A minibinder against a DUF3263 protein

The target is a DUF3263 domain-containing protein from Actinomycetes, possibly a single domain of it. The site consists of two short helices and their neighbouring loops.

Target sequence: MTIQQTRHAAPCLSPGPPLDVVAWRVCRLREAGFPAALAETLAHQRVDLHALLQLVDAGCPPELAARILSPLDDPWSSR

The starting design is a 76-residue minibinder: SSEEANLRAMRRVLRLSRRYERKAKAKGSASALSLVRSFRQGLRINGPDMAREILAHMMAIMRRVLGLPADADADD

Folding the sequences together gives this model.
């Protein structure tokens, strides 16, 4: 019985409000299977976290989900 | 050409997304509706270069989520 170890799978479920919203978003994304670097990037964006997690849970690759839901405005610097 | 293939895929994404949207509404599935809207918005943001990749994943995911048979989204 590994009840104590399963808390690694849900380190984001603190009983109170999160002290750092960005850190909480990173944790949720990593729990869902996003690579650490991608999760860090997405956590700082205004992307809908629920929509990202929903896409991945439905079978969408994390990198594609990020491209679908994250604004790609950086290529527009040379309009 | 690959540009023509991208445009064909884009048209299919738009057509199929409307069909999936109607099915999601008929089932009362807010989660399915949100998924199809996410795919359609992804196409609008990223343009036709992503259309074939979006199409493939949208079809696979929406068929599973909506419980559709394998041949349900083959018509144009």
């Amino acid at each position: 019985m590994t009840i104590q170890q399963t808390r690694h799978a849900a380190p984001c479920l603190s009983p109170g409000p999160p002290l750092d919203v960005v850190a909480w978003r990173v944790c949720r994304l990593r729990e869902a299977g996003f690579p650490a670097a991608l999760a860090e990037t997405l956590a700082h964006q205004r992307v809908d976290l629920h929509a990202l997690l929903q896409l991945v849970d439905a079978g969408c690759p994390p990198e594609l989900a990020a491209r679908i839901l994250s604004p790609l405005d950086d290529p527009w610097s040379s309009r | 050409s690959s540009e023509e293939a991208n445009l064909r895929a884009m048209r299919r994404v738009l057509r199929l997304s409307r069909r999936y949207e109607r099915k999601a509404k008929a089932k009362g599935s807010a989660s399915a509706l949100s998924l199809v809207r996410s795919f359609r918005q992804g196409l609008r943001i990223n343009g036709p270069d992503m259309a074939r990749e979006i199409l493939a994943h949208m079809m696979a995911i929406m068929r599973r989520v909506l419980g559709l048979p394998a041949d349900a989204d083959a018509d144009d």

The binder lays its second helix across the site, meeting target Gln54, Leu55 and Ala58 on one helix and target Leu64, Arg67 and Ile68 on the other. Structures and outcomes are computed rather than measured, with each mutation's effect inferred from the predicted fit between the chains. Every trial alters the running best, initially the starting design, and is compared with it.

The first trial changes isoleucine 61 to serine, and predicted binding is weaker. Binder Ile61 rests against the turn formed by target Ala58, Gly59 and Cys60, whereas the variant has no reliable placement on the target. A small polar side chain probably cannot cover this turn as the branched hydrocarbon does.

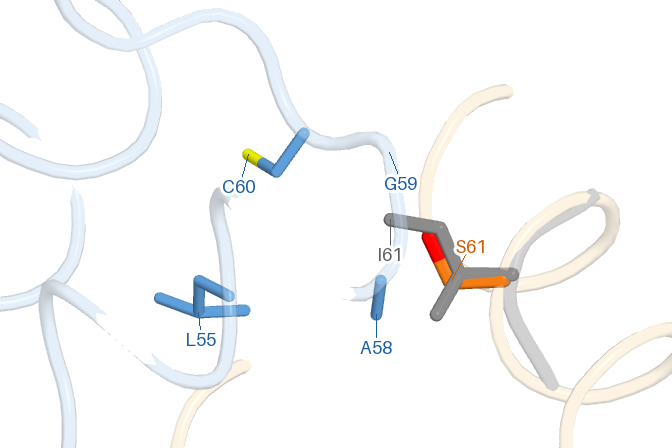
Isoleucine 61 (gray) to serine (orange), laid onto the earlier pose, with target Leu55, Ala58, Gly59 and Cys60 (blue). Dashes in these pictures mark polar contacts in a single prediction; the text goes by what most predictions agree on, which may be fewer bonds.

Mutating asparagine 46 to tyrosine also weakens predicted binding. Binder Asn46 hydrogen bonds to the backbone of target Arg67, and a bulky ring is unlikely to reproduce the geometry of that short amide. The variant's position is too uncertain to assign new contacts.

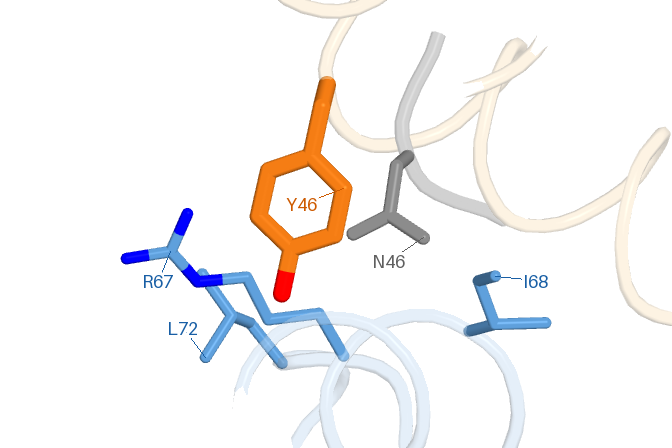
Asparagine 46 to tyrosine, with target Arg67, Ile68 and Leu72.

Changing serine 34 to alanine leaves predicted binding about the same. A hydrogen bond to target Gln54 gives way to a glancing contact, so that bond seems to contribute little. The running best keeps its serine.

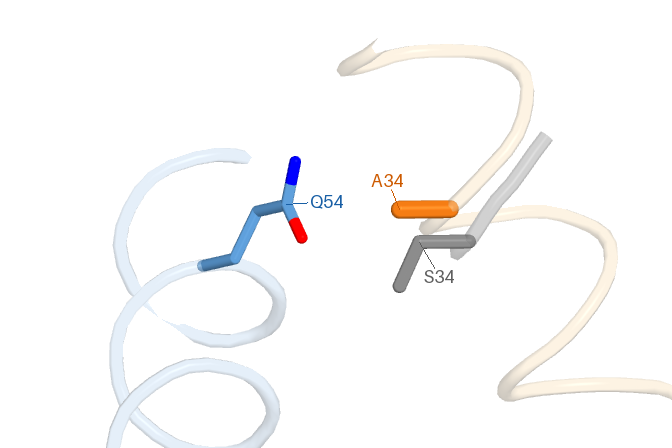
Serine 34 to alanine, beside target Gln54.

With arginine 64 changed to leucine, predicted binding is weaker. Binder Arg64 donates a hydrogen bond to the backbone of target Ala58, at the end of a helix. Leucine has no side-chain donor, which may be why no dependable complex emerges.

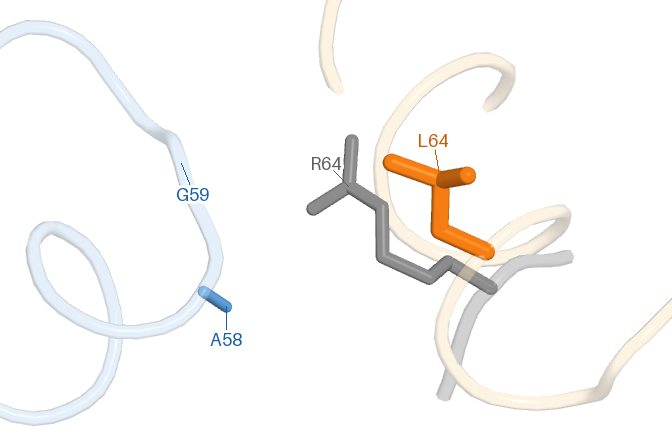
Arginine 64 to leucine, near target Ala58 and Gly59.

Methionine 59 to lysine makes no appreciable difference to predicted binding and is not kept. Neither side chain holds a lasting contact with the target, so the added charge probably lies outside the interface.

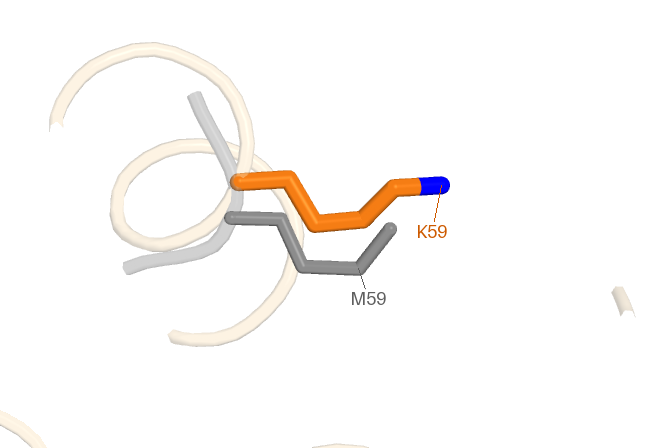
Methionine 59 to lysine, with no target residue near enough to draw.

The next trial changes glutamate 53 to histidine, and predicted binding weakens. Binder Glu53 lies against target Leu64 and forms a salt bridge with target Arg67. Histidine lacks the negative charge for that pairing, and the variant cannot be placed with confidence.

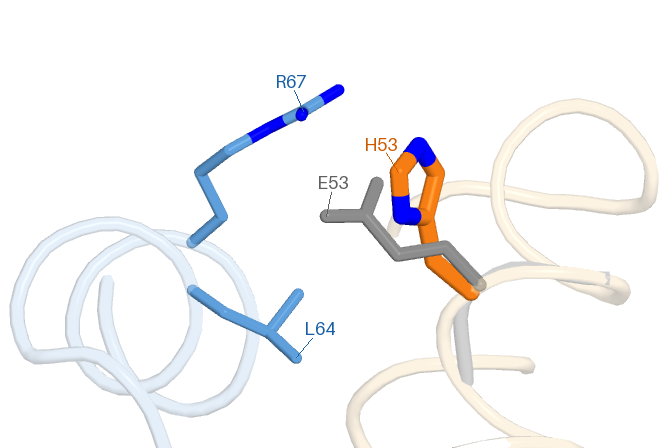
Glutamate 53 to histidine, laid onto the earlier pose, with target Leu64 and Arg67.

Glutamate 53 to lysine likewise gives weaker predicted binding and an unsettled complex. Lysine would bring a positive charge toward target Arg67, but since the largely neutral histidine also loses ground, the missing salt bridge is the simpler shared explanation.

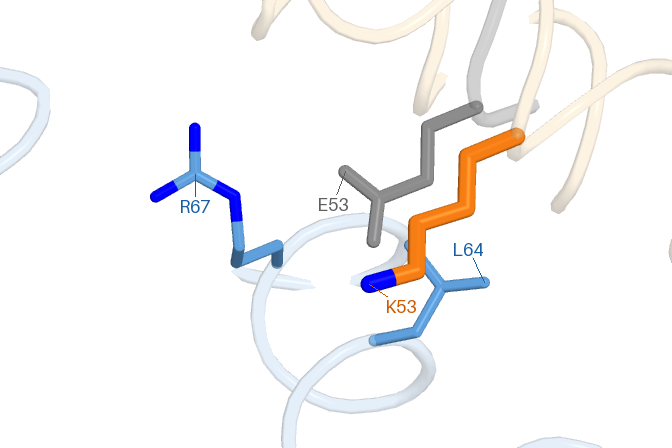
Glutamate 53 to lysine, with target Leu64 and Arg67.

Mutating serine 38 to isoleucine makes predicted binding much stronger. Serine touches only target Leu55, while isoleucine reaches target Ala51, Gln54, Leu55 and Leu69, apparently filling a mostly nonpolar hollow. Elsewhere, binder Ile45 gains contact with target Leu69, binder Ile54 meets target Ile68, and binder Asn46 adds a hydrogen bond to that residue's backbone. Binder Phe39 and His57 lose touch with target Ile68 and Pro61, respectively. This variant becomes the running best.

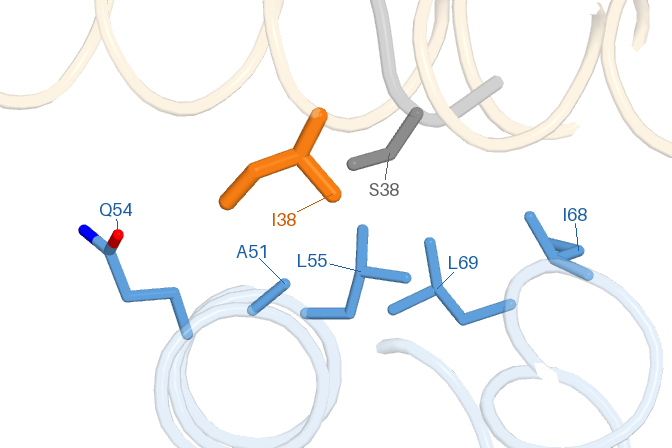
Serine 38 to isoleucine, among target Ala51, Gln54, Leu55, Ile68 and Leu69.

When asparagine 46 changes to methionine, predicted binding is much weaker. In the running best, binder Asn46 hydrogen bonds to the backbone of target Arg67, Ile68 and Ser70. Methionine cannot replace the amide's bonds, a likely reason that the variant finds no well-defined position.

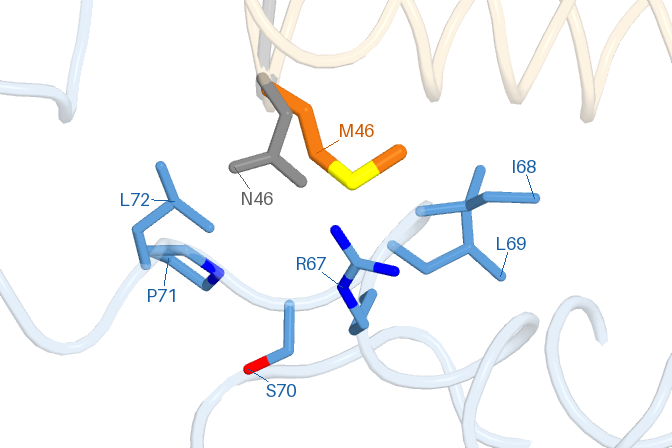
Asparagine 46 to methionine, laid onto the earlier pose, with target Arg67 through Leu72.

Serine 31 to arginine strengthens predicted binding. Binder Ser31 has no persistent contact in the running best, whereas the longer, positive arginine forms a salt bridge with target Asp57. Binder Gln41 also gains a hydrogen bond to target Asp48. Both may contribute, and Arg31 joins Ile38 in the running best.

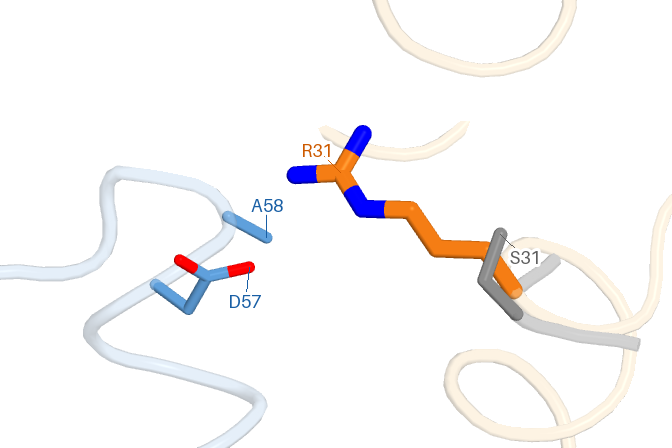
Serine 31 to arginine, with target Asp57 and Ala58.

After the mutation of isoleucine 38 to valine, predicted binding is essentially unchanged. Valine still touches target Ala51, Gln54, Leu55 and Leu69, suggesting that a slightly smaller branched side chain is enough for this hollow. Isoleucine stays.

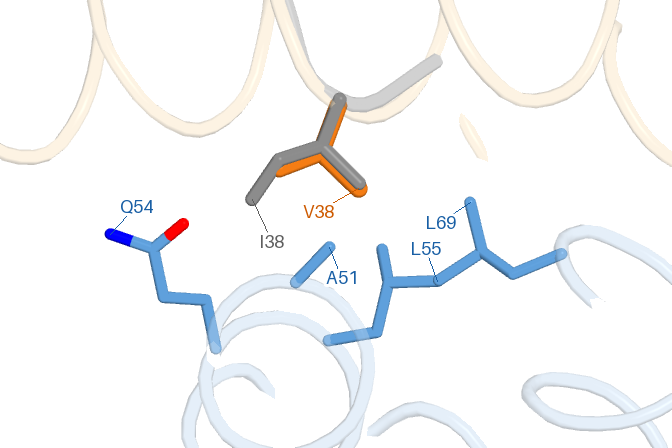
Isoleucine 38 to valine, among target Ala51, Gln54, Leu55 and Leu69.

Changing isoleucine 54 to leucine yields weaker predicted binding. Both side chains contact target Ile68, although the variant loses the hydrogen bond between binder Gln41 and target Asp48. Different branching may shift the helix, but the local contacts do not explain the result.

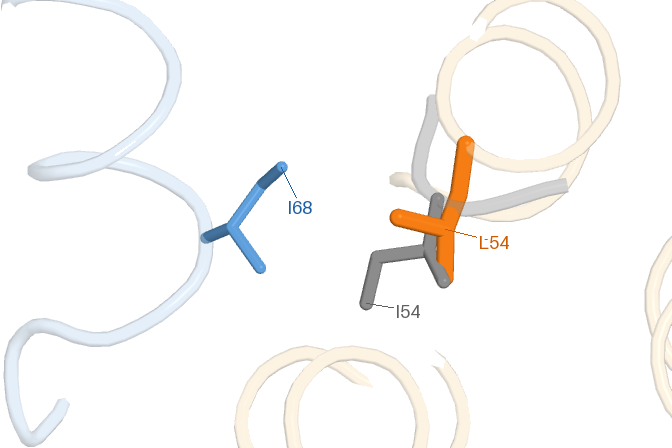
Isoleucine 54 to leucine, beside target Ile68.

Methionine 50 to aspartate makes predicted binding far weaker. Binder Met50 lies against target Arg67 and Ile68. Aspartate keeps the contact with the arginine and adds a salt bridge, but leaves the isoleucine. Binder Gln41 and Ile45 also lose their target contacts, while binder Phe39 and His57 regain those they had lost. The new charge pair apparently cannot make up for the lost nonpolar packing.

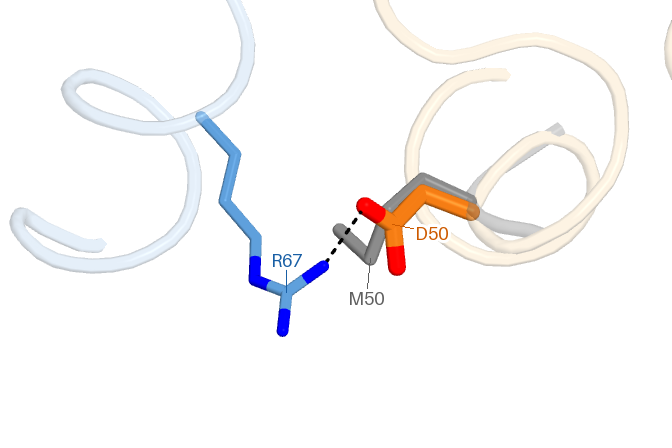
Methionine 50 to aspartate, with the old binder laid onto the new pose beside target Arg67.

With glutamine 41 mutated to glycine, predicted binding is weaker. Binder Gln41 hydrogen bonds to target Asp48 and leans on target Leu69. Glycine does neither and may also loosen the helix. Binder Ile45 and Ile54 lose their packing too, and renewed contacts from binder Phe39 and His57 do not appear to compensate.

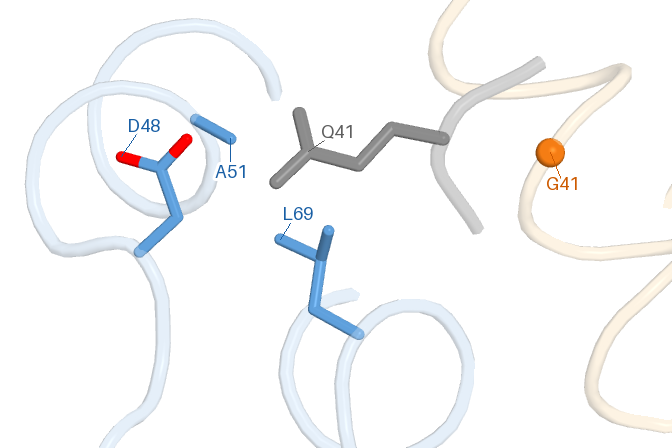
Glutamine 41 to glycine, with target Asp48, Ala51 and Leu69.

Changing aspartate 49 to arginine gives stronger predicted binding. The aspartate has no regular partner on the target, while arginine reaches target Leu72. No new salt bridge appears, so the benefit plausibly comes from laying a long side chain against the leucine. The running best takes on Arg49.

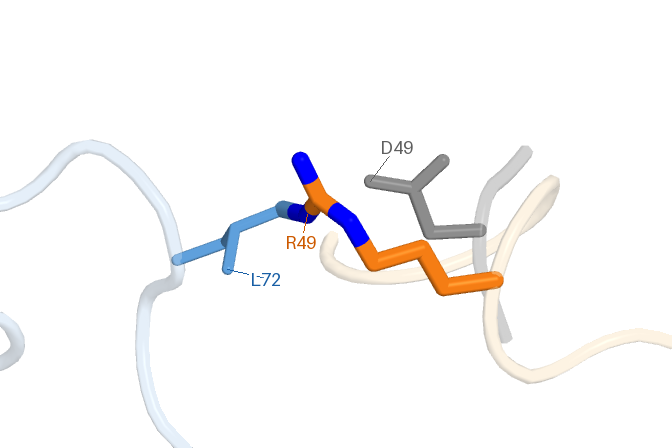
Aspartate 49 to arginine, beside target Leu72.

Isoleucine 45 to arginine weakens predicted binding. Nonpolar contact with target Leu69 is exchanged for a hydrogen bond to its backbone, and binder Gln41 loses hold of target Asp48 and Leu69. Although binder Phe39 again meets target Ile68, covering the leucine seems to be worth more than the new interactions.

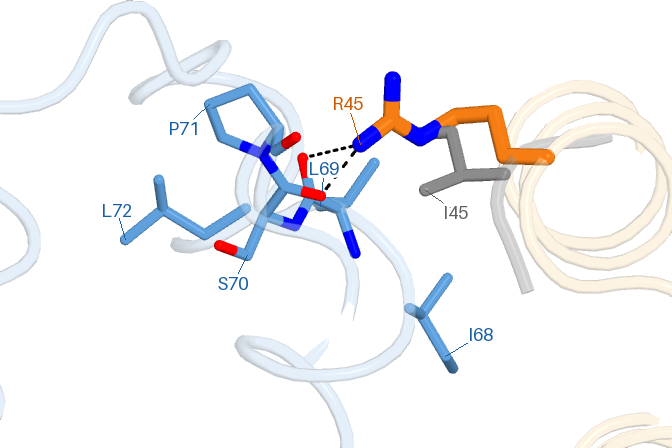
Isoleucine 45 to arginine, with target Ile68 through Leu72.

Serine 34 to threonine leaves predicted binding roughly level and is not carried forward. Threonine only grazes target Gln54, and binder Arg49 comes close to the like-charged target Arg67. As with alanine, the serine's hydrogen bond appears dispensable.

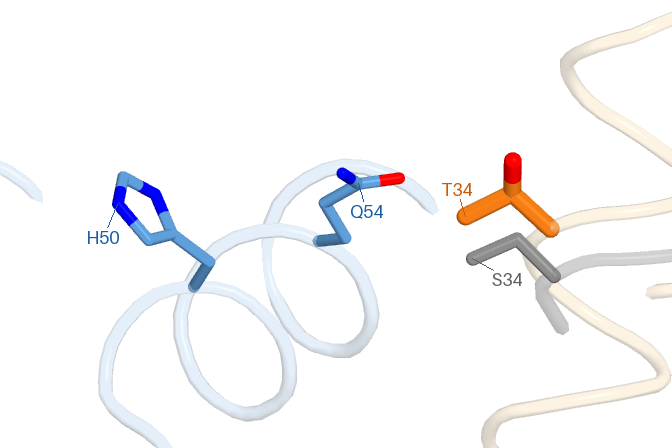
Serine 34 to threonine, near target His50 and Gln54.

Asparagine 46 to tyrosine, tried now on the current running best, makes predicted binding much weaker. The amide that bonds to the backbone of target Arg67, Ile68 and Ser70 is gone, and the binder's placement is again uncertain. The ring is probably too large to serve in its place.

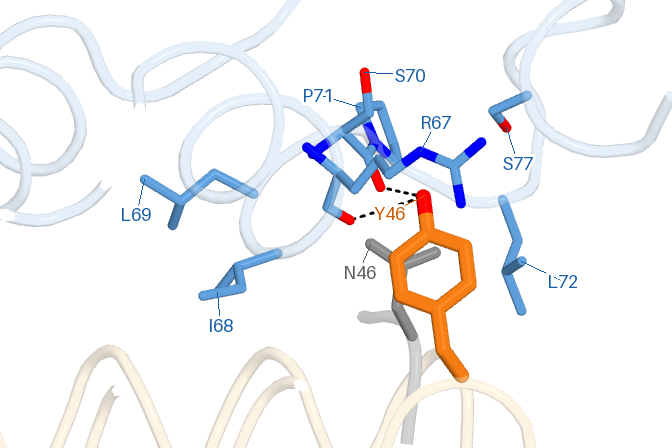
Asparagine 46 to tyrosine, with target Arg67 through Leu72 and Ser77.

Mutating asparagine 46 to valine results in weaker predicted binding. Valine settles against target Ile68 but makes none of the backbone hydrogen bonds. Since this compact residue falls short, as do methionine and tyrosine, the position seems to need the amide's bonding as well as a suitable size.

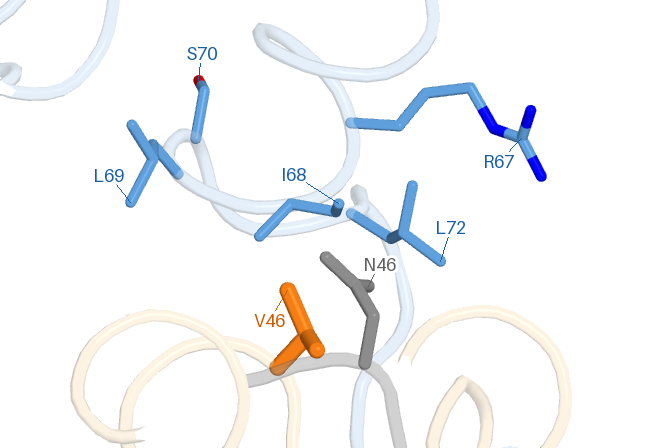
Asparagine 46 to valine, with target Arg67, Ile68, Leu69, Ser70 and Leu72.

The best design overall combines serine 31 to arginine, serine 38 to isoleucine and aspartate 49 to arginine. Its predicted binding is much stronger than that of the start, and its interface is modelled with confidence.

Final sequence: SSEEANLRAMRRVLRLSRRYERKAKAKGSARALSLVRIFRQGLRINGPRMAREILAHMMAIMRRVLGLPADADADD

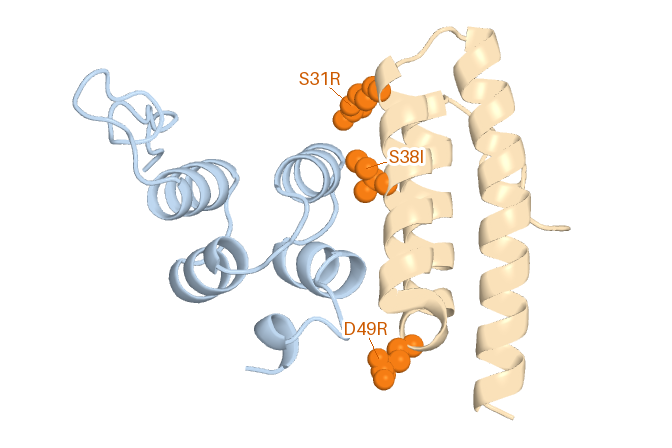
The final complex, with the target in pale blue, the binder in pale orange and the side chains that differ from the start as orange spheres.

The predictions favor a binder helix with a nonpolar face and well-placed polar groups. Binder position 38 wants a branched hydrophobic side chain, isoleucine or valine, between target Leu55 and Leu69. Binder Ile45, Met50 and Ile54 cover target Ile68 and Leu69, and binder Ile61 covers the turn at target Ala58. Binder Leu35, Phe39 and His57 add packing but are untested.

The favored polar residues on the binder are Asn46 and Arg64 for the target's backbone, Glu53 for target Arg67, Gln41 for target Asp48 and Arg31 for target Asp57, with Arg49 extending the interface to target Leu72. Binder positions 34 and 59 tolerate the substitutions tried. The predictions disfavor replacing binder Asn46 or Arg64, removing the negative charge at 53, cutting back the side chains at 41 or 61, and swapping isoleucine for leucine at 54. They also argue against trading nonpolar packing for charge at binder positions 45 and 50, even when a new hydrogen bond or salt bridge forms.